A glutamate on a helix, one turn from a histidine, marks the middle of the binding site on this target, a DUF4325 domain-containing protein from Alphaproteobacteria. The binder is an antibody Fv. Every structure and every verdict on binding here comes from computation, not experiment.

Target: MKIDLGSLTDSRAQSISGHERGVHARVEFRLDDLDRLDEVVEVVVPDHVKAIATSFFQGMFSKSVQAFGSKDAFLKHYKFLAQPLVVEQILKGVERSLTRRNGSAFER

Starting Fv: VH: EVQLVESGAEVKKPGSSVKVSCKASGYTFSDYNLHWVRQAPGQGLEWMGGINIFFGKAYYAQKFQGRVTITADESTSTAYMELSSLRSEDTAVYYCARTLEGTPSGMAVWGQGTTVTVSS VL: QSALTQPASVSGSLGQSVTISCTGTSSVLGGYNFVSWYQQHPGKAPNLMIYENNRASGVSNRFSGSKSGNTASLTISGLQAEDEADYYCSSLVSIGVTVFGGGTKLTVL

Binder residues carry H: (heavy) or L: (light), and target residues have no prefix. Numbering runs sequentially along each chain. The incumbent is the best design so far.

## Candidate 1

Q: What does H:F54I/H:T103E, in CDR-H2 and CDR-H3, do to the starting design?

A: Predicted binding is improved, making this the incumbent. H:Ile54 keeps the phenylalanine's packing against Glu20, Arg21 and His24 and adds a backbone hydrogen bond to Arg21. His24 gains hydrogen bonds from H:Asn33, H:Asn52 and the H:Asp31 backbone, while H:Asn52 releases Glu28. The smaller side chain may let the loops settle better, though H:Glu103, which only grazes Val27, could contribute.

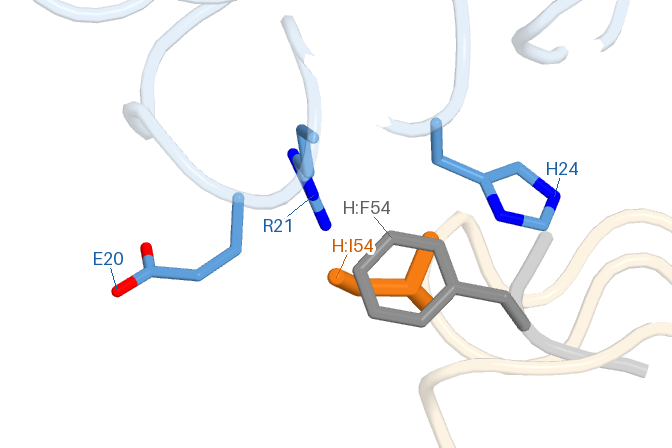
H:F54I beside Glu20, Arg21 and His24, with the old side chain gray, the new one orange and target residues blue. Throughout, dashed lines are the polar contacts of just the one model drawn; the text follows the consensus of the predictions, so the two can differ.

## Candidate 2

Q: How does H:N33S/H:P104H, in CDR-H1 and CDR-H3, fare?

A: It underperforms badly in silico, with no reliable pose. In the incumbent, H:Asn33 hydrogen-bonds to His24 and Glu28, and H:Pro104 rests against Val27, Glu28 and Arg30. Serine may be too short for that bridge, and histidine lacks proline's backbone constraint.

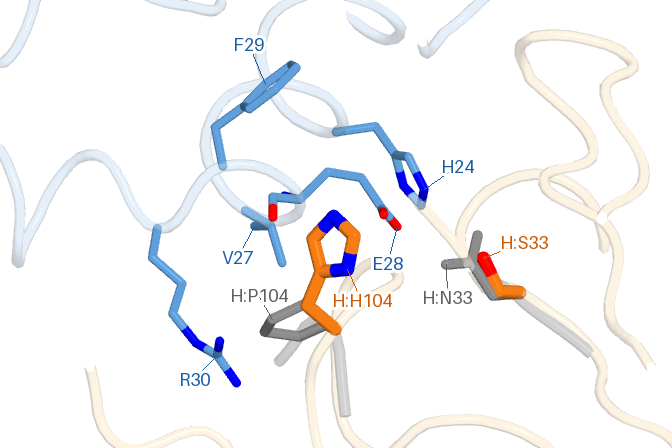
H:N33S/H:P104H overlaid on the incumbent's pose, near His24, Val27, Glu28 and Arg30.

## Candidate 3

Q: What about arginine at both positions, H:N33R/H:P104R?

A: Predicted binding is greatly reduced, and the binder's placement is uncertain. Arginine could in principle pair with Glu28, but such long side chains probably crowd a space that compact residues filled.

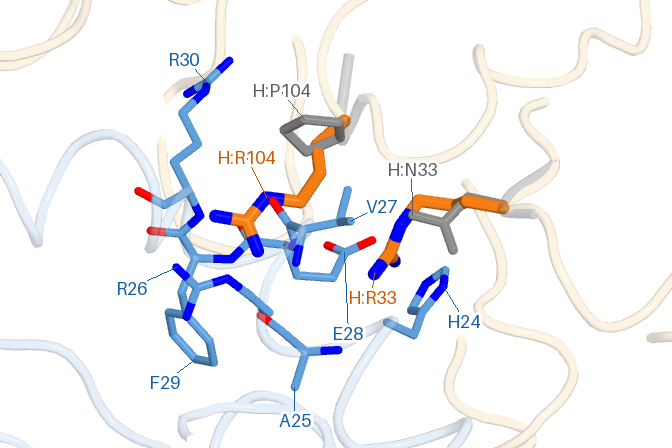
H:N33R/H:P104R overlaid on the incumbent's pose, along His24 to Arg30.

## Candidate 4

Q: What follows from H:P104D/L:Y32K, which also alters CDR-L1?

A: The design is predicted to bind far worse and yields no dependable complex. L:Tyr32 had packed against Met1 and Leu37 and hydrogen-bonded to Glu39. Lysine gives up that aromatic surface, while aspartate in the proline's place may repel Glu28.

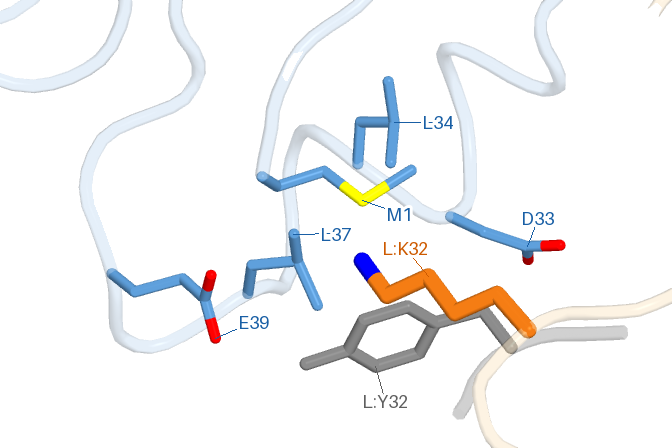
L:Y32K overlaid on the incumbent's pose, near Met1, Leu37 and Glu39.

## Candidate 5

Q: How does H:P104H/L:I95V compare with the incumbent?

A: It underperforms by a wide margin in silico, leaving its contacts unresolved. L:Ile95, in CDR-L3, had lain against Ser7, Glu28 and Phe29. Valine offers less reach there, and histidine may fit poorly where proline sat.

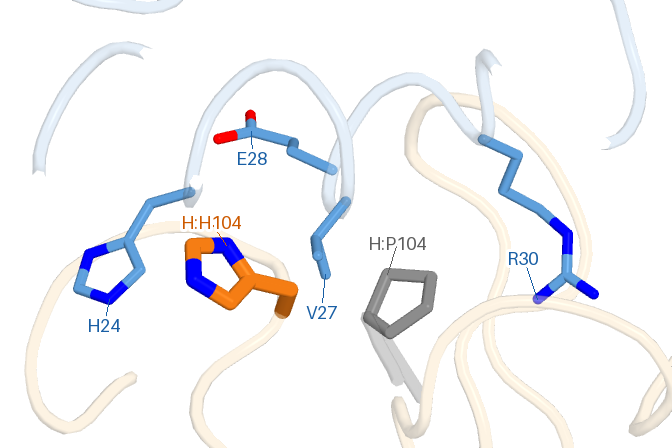
H:P104H with His24, Val27, Glu28 and Arg30.

## Candidate 6

Q: What is the effect of H:N33H/H:Y59Q?

A: Predicted binding is sharply reduced, and no trustworthy pose emerges. H:Tyr59, in CDR-H2, had hydrogen-bonded to the Ser7 backbone, and H:Asn33 to His24 and Glu28. Both replacements can form hydrogen bonds, so shape probably matters as well as polarity.

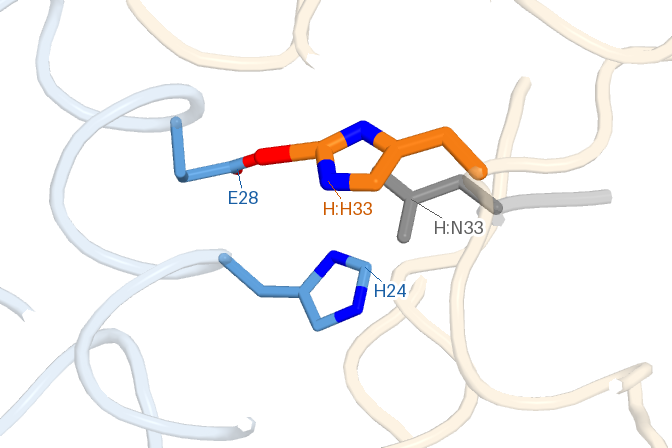
H:N33H with His24 and Glu28.

## Candidate 7

Q: Where does H:N52H/H:G102L/L:I95M, spread over three loops, land?

A: Predicted binding is essentially unchanged, so the incumbent stays. H:Leu102 now packs against Val27, and L:Met95 extends to Leu8. However, H:His52 trades the hydrogen bond to His24 for packing against Glu28, and H:Asp31 also loses its bond to His24. The gains and losses may cancel.

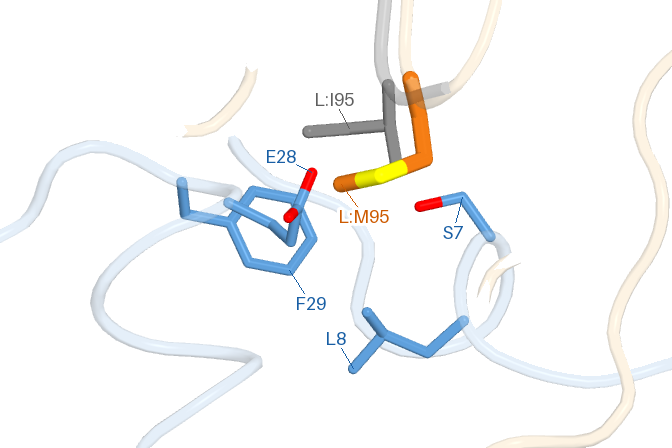
L:I95M with Ser7, Leu8, Glu28 and Phe29.

## Candidate 8

Q: What happens with H:N52H/H:I54Q, both in CDR-H2?

A: The pair is predicted to bind much worse and cannot be placed reliably. H:His52 was tolerated in candidate 7, so suspicion falls on glutamine, a flexible, polar substitute for the isoleucine lying against Glu20, Arg21 and His24.

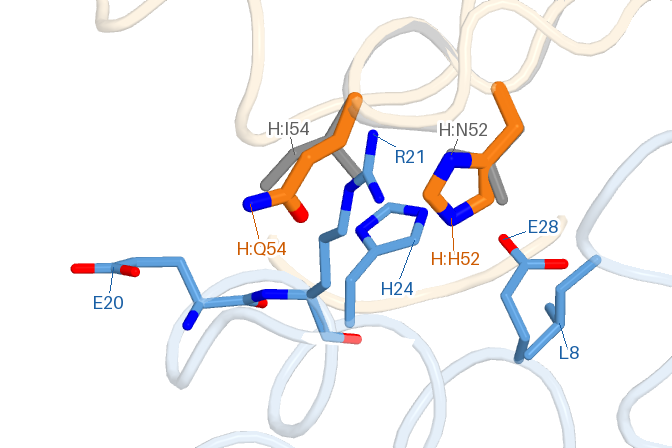
H:N52H/H:I54Q overlaid on the incumbent's pose, near Glu20, Arg21, His24 and Glu28.

## Candidate 9

Q: How does H:D31N/H:P104W perform?

A: In silico it underperforms heavily, without a credible pose. H:Asp31 bonds to His24 through its backbone, which asparagine retains. The likelier problem is tryptophan's bulk where proline met Val27, Glu28 and Arg30.

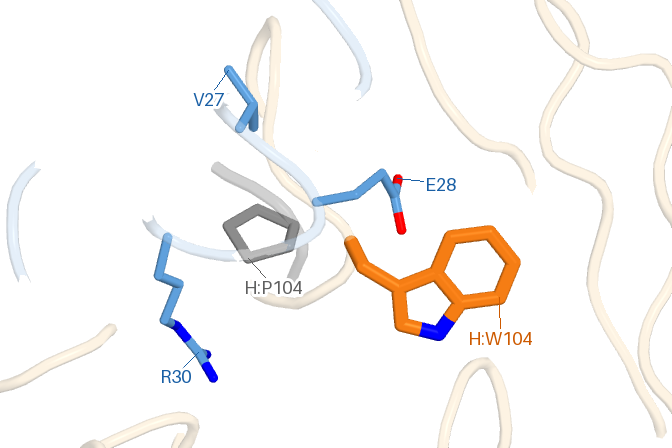
H:P104W overlaid on the incumbent's pose, near Val27, Glu28 and Arg30.

## Candidate 10

Q: What does H:N33Y/H:S105E bring?

A: Predicted binding is greatly reduced, and the new contacts are unknown. Tyrosine is probably too large for the asparagine's place between His24 and Glu28. H:Ser105, in CDR-H3, had hydrogen-bonded to Arg30, and any attraction between glutamate and that arginine fails to rescue the pair.

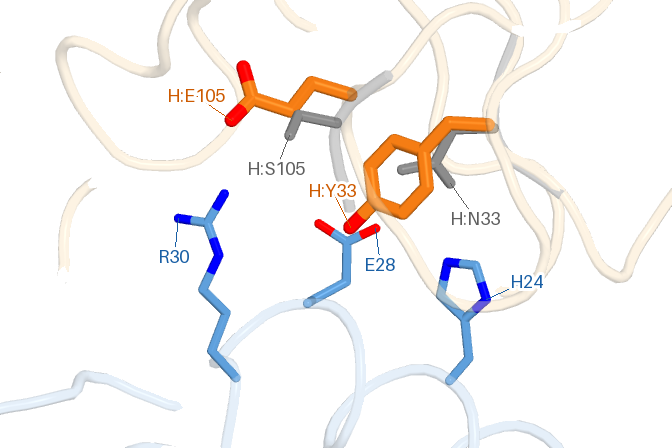
H:N33Y/H:S105E overlaid on the incumbent's pose, near His24, Glu28 and Arg30.

## Candidate 11

Q: What comes of H:N33P/H:I54F/H:E103T?

A: It is predicted to bind far worse, with no settled arrangement on the target. It undoes candidate 1 and adds a proline, whose side chain cannot hydrogen-bond to His24 or Glu28. Both changes plausibly cost something.

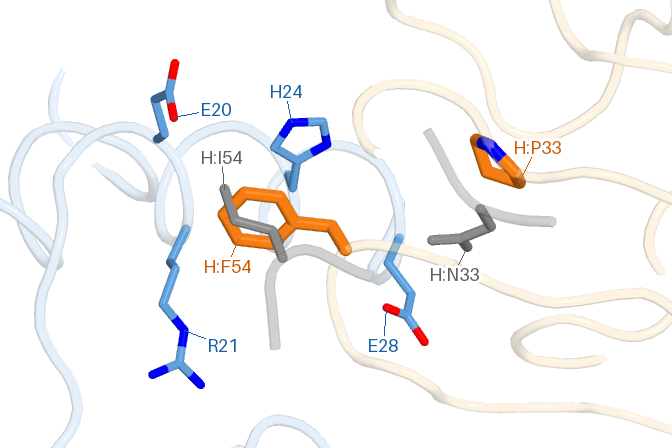
H:N33P/H:I54F with Glu20, Arg21, His24 and Glu28.

## Candidate 12

Q: How does H:N33T/L:N33S, in each chain's first CDR, fare?

A: It underperforms in silico. H:Thr33 keeps the hydrogen bond to Glu28 but loses the one to His24, while L:Ser33 only brushes Arg30, as its predecessor did. The broken bridge is the likely cause, apparently outweighing a new backbone hydrogen bond from L:Tyr32 to Arg30.

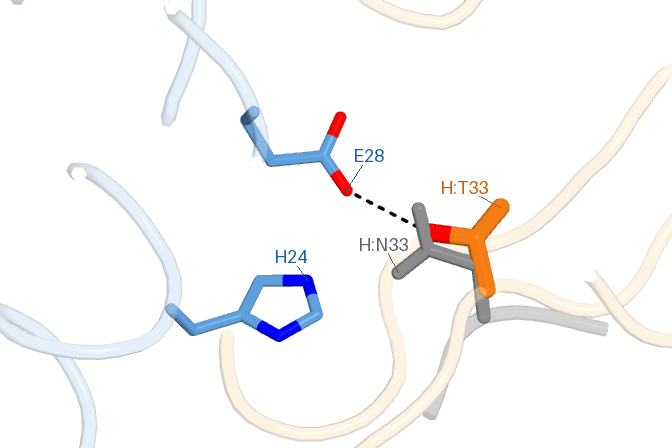
H:N33T with His24 and Glu28.

## Candidate 13

Q: What is the result of H:N33Q/H:I54L/L:Y32E?

A: Predicted binding is steeply reduced, and the pose is uncertain. Glutamine lengthens the amide that bridged His24 and Glu28, leucine shifts the branching beside Arg21, and glutamate may repel Glu39, the tyrosine's former partner. Their effects cannot be separated.

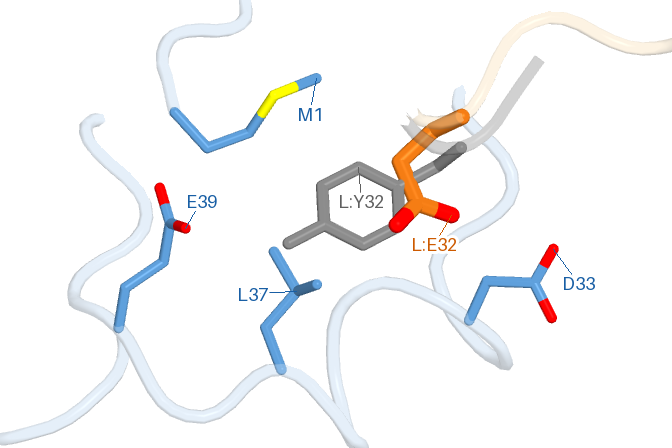
L:Y32E overlaid on the incumbent's pose, near Met1, Asp33, Leu37 and Glu39.

## Candidate 14

Q: How does H:N52R/H:P104Q/L:E52Y compare?

A: It underperforms severely in silico and gives no convincing complex. L:Glu52, in CDR-L2, sat near the like-charged Asp33 but formed a salt bridge with Arg30, and tyrosine removes the charge behind both. Replacing H:Asn52 at His24 and the compact H:Pro104 may add to the cost.

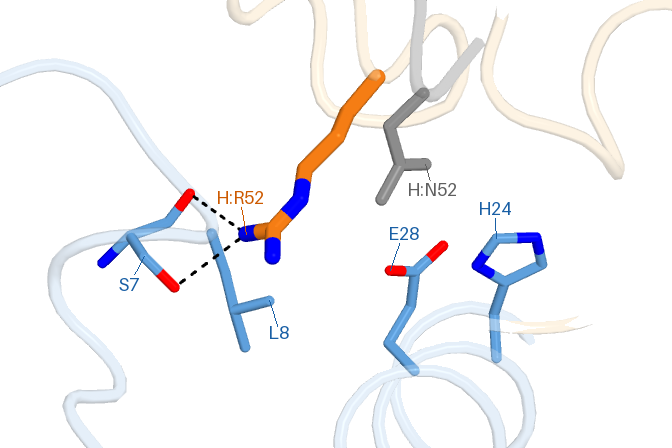
H:N52R with Ser7, Leu8, His24 and Glu28.

## Candidate 15

Q: What does H:E103Y/L:N33E do?

A: The design is predicted to bind better and becomes the incumbent. H:Tyr103 skims Arg30 as well as Val27, and L:Glu33 makes no stable contact. L:Glu52 is no longer close to Asp33, which may ease repulsion, but L:Ile95 loses its packing against Glu28. These contacts do not clearly explain the gain.

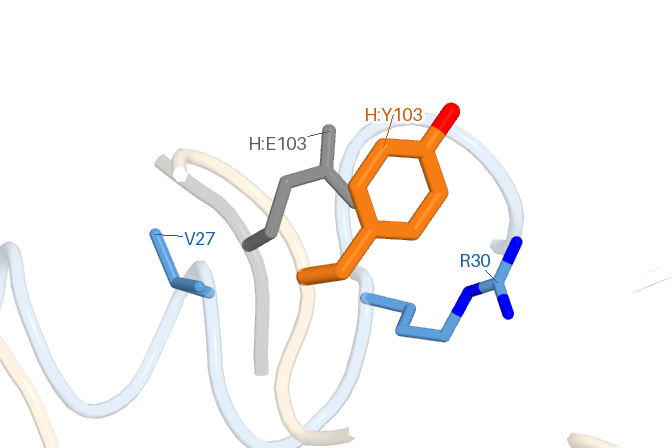
H:E103Y with Val27 and Arg30.

## Candidate 16

Q: Where does H:I54Q/L:Y32V stand against this incumbent?

A: Predicted binding is much reduced, with no reliable placement. As in candidate 8, glutamine may be a poor substitute for isoleucine against Glu20, Arg21 and His24. Valine may also fall short of Met1, which L:Tyr32 reached.

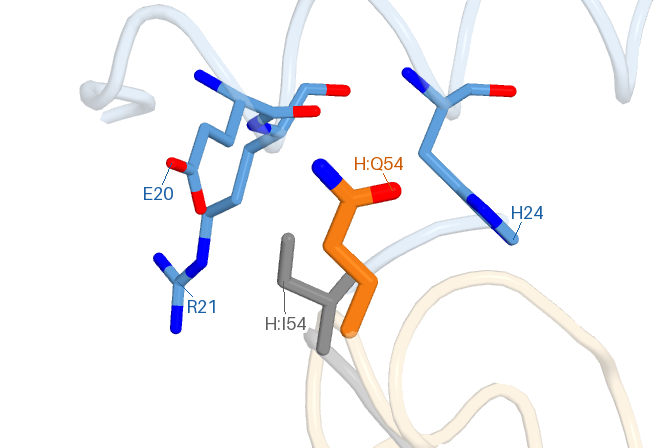
H:I54Q overlaid on the incumbent's pose, near Glu20, Arg21 and His24.

## Candidate 17

Q: What happens with H:N52H/L:G31R/L:F34M?

A: It outperforms the incumbent in silico and replaces it. H:His52 gives up the bond to His24 but both hydrogen-bonds to Glu28 and packs against it. L:Arg31 forms a salt bridge with Glu39, where glycine made no lasting contact. L:Met34 loses the phenylalanine's packing against Arg30, while L:Ile95 regains Glu28. The salt bridge is a plausible contributor, but no variant isolates it.

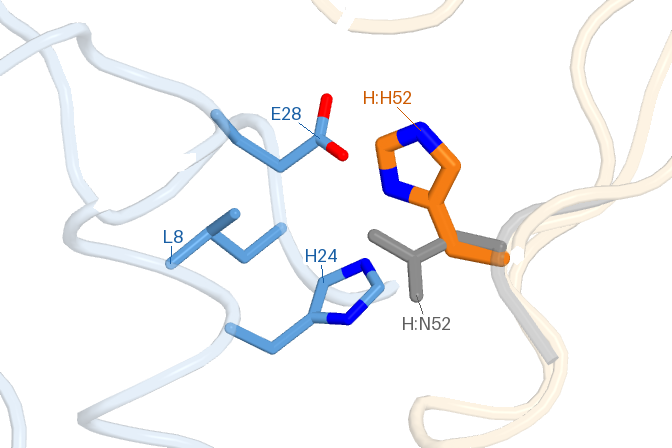
H:N52H with Leu8, His24 and Glu28.

## What the predictions favor

Candidate 17 is the best design overall, with a confidently modelled interface, and is predicted to bind far better than the start. It carries H:N52H/H:F54I/H:T103Y/L:G31R/L:N33E/L:F34M.

Final Fv: VH: EVQLVESGAEVKKPGSSVKVSCKASGYTFSDYNLHWVRQAPGQGLEWMGGIHIIFGKAYYAQKFQGRVTITADESTSTAYMELSSLRSEDTAVYYCARTLEGYPSGMAVWGQGTTVTVSS VL: QSALTQPASVSGSLGQSVTISCTGTSSVLGRYEMVSWYQQHPGKAPNLMIYENNRASGVSNRFSGSKSGNTASLTISGLQAEDEADYYCSSLVSIGVTVFGGGTKLTVL

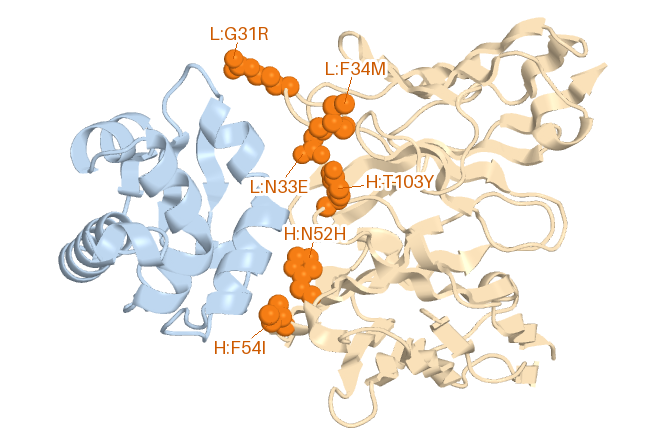
The final complex, with the target pale blue, the binder pale orange and side chains that differ from the start as orange spheres.

At the center, the predictions favor closely fitted polar groups: H:Asn33 bridging His24 and Glu28, with H:His52 also engaging Glu28. Around them they favor nonpolar packing, from H:Ile54 and H:Phe55 near Arg21 and His24, H:Pro104 against Glu28 and Arg30, and L:Ile95 against Ser7 and Phe29. Farther out, H:Tyr59 bonds to the Ser7 backbone, L:Tyr32 covers Met1 and Leu37, and opposite charges pair L:Arg31 with Glu39 and L:Glu52 with Arg30.

They disfavor replacing H:Asn33, H:Pro104 or L:Tyr32, or exchanging H:Ile54 for glutamine. Every such candidate underperforms in silico, although each carries other mutations too, so these lessons remain inferences.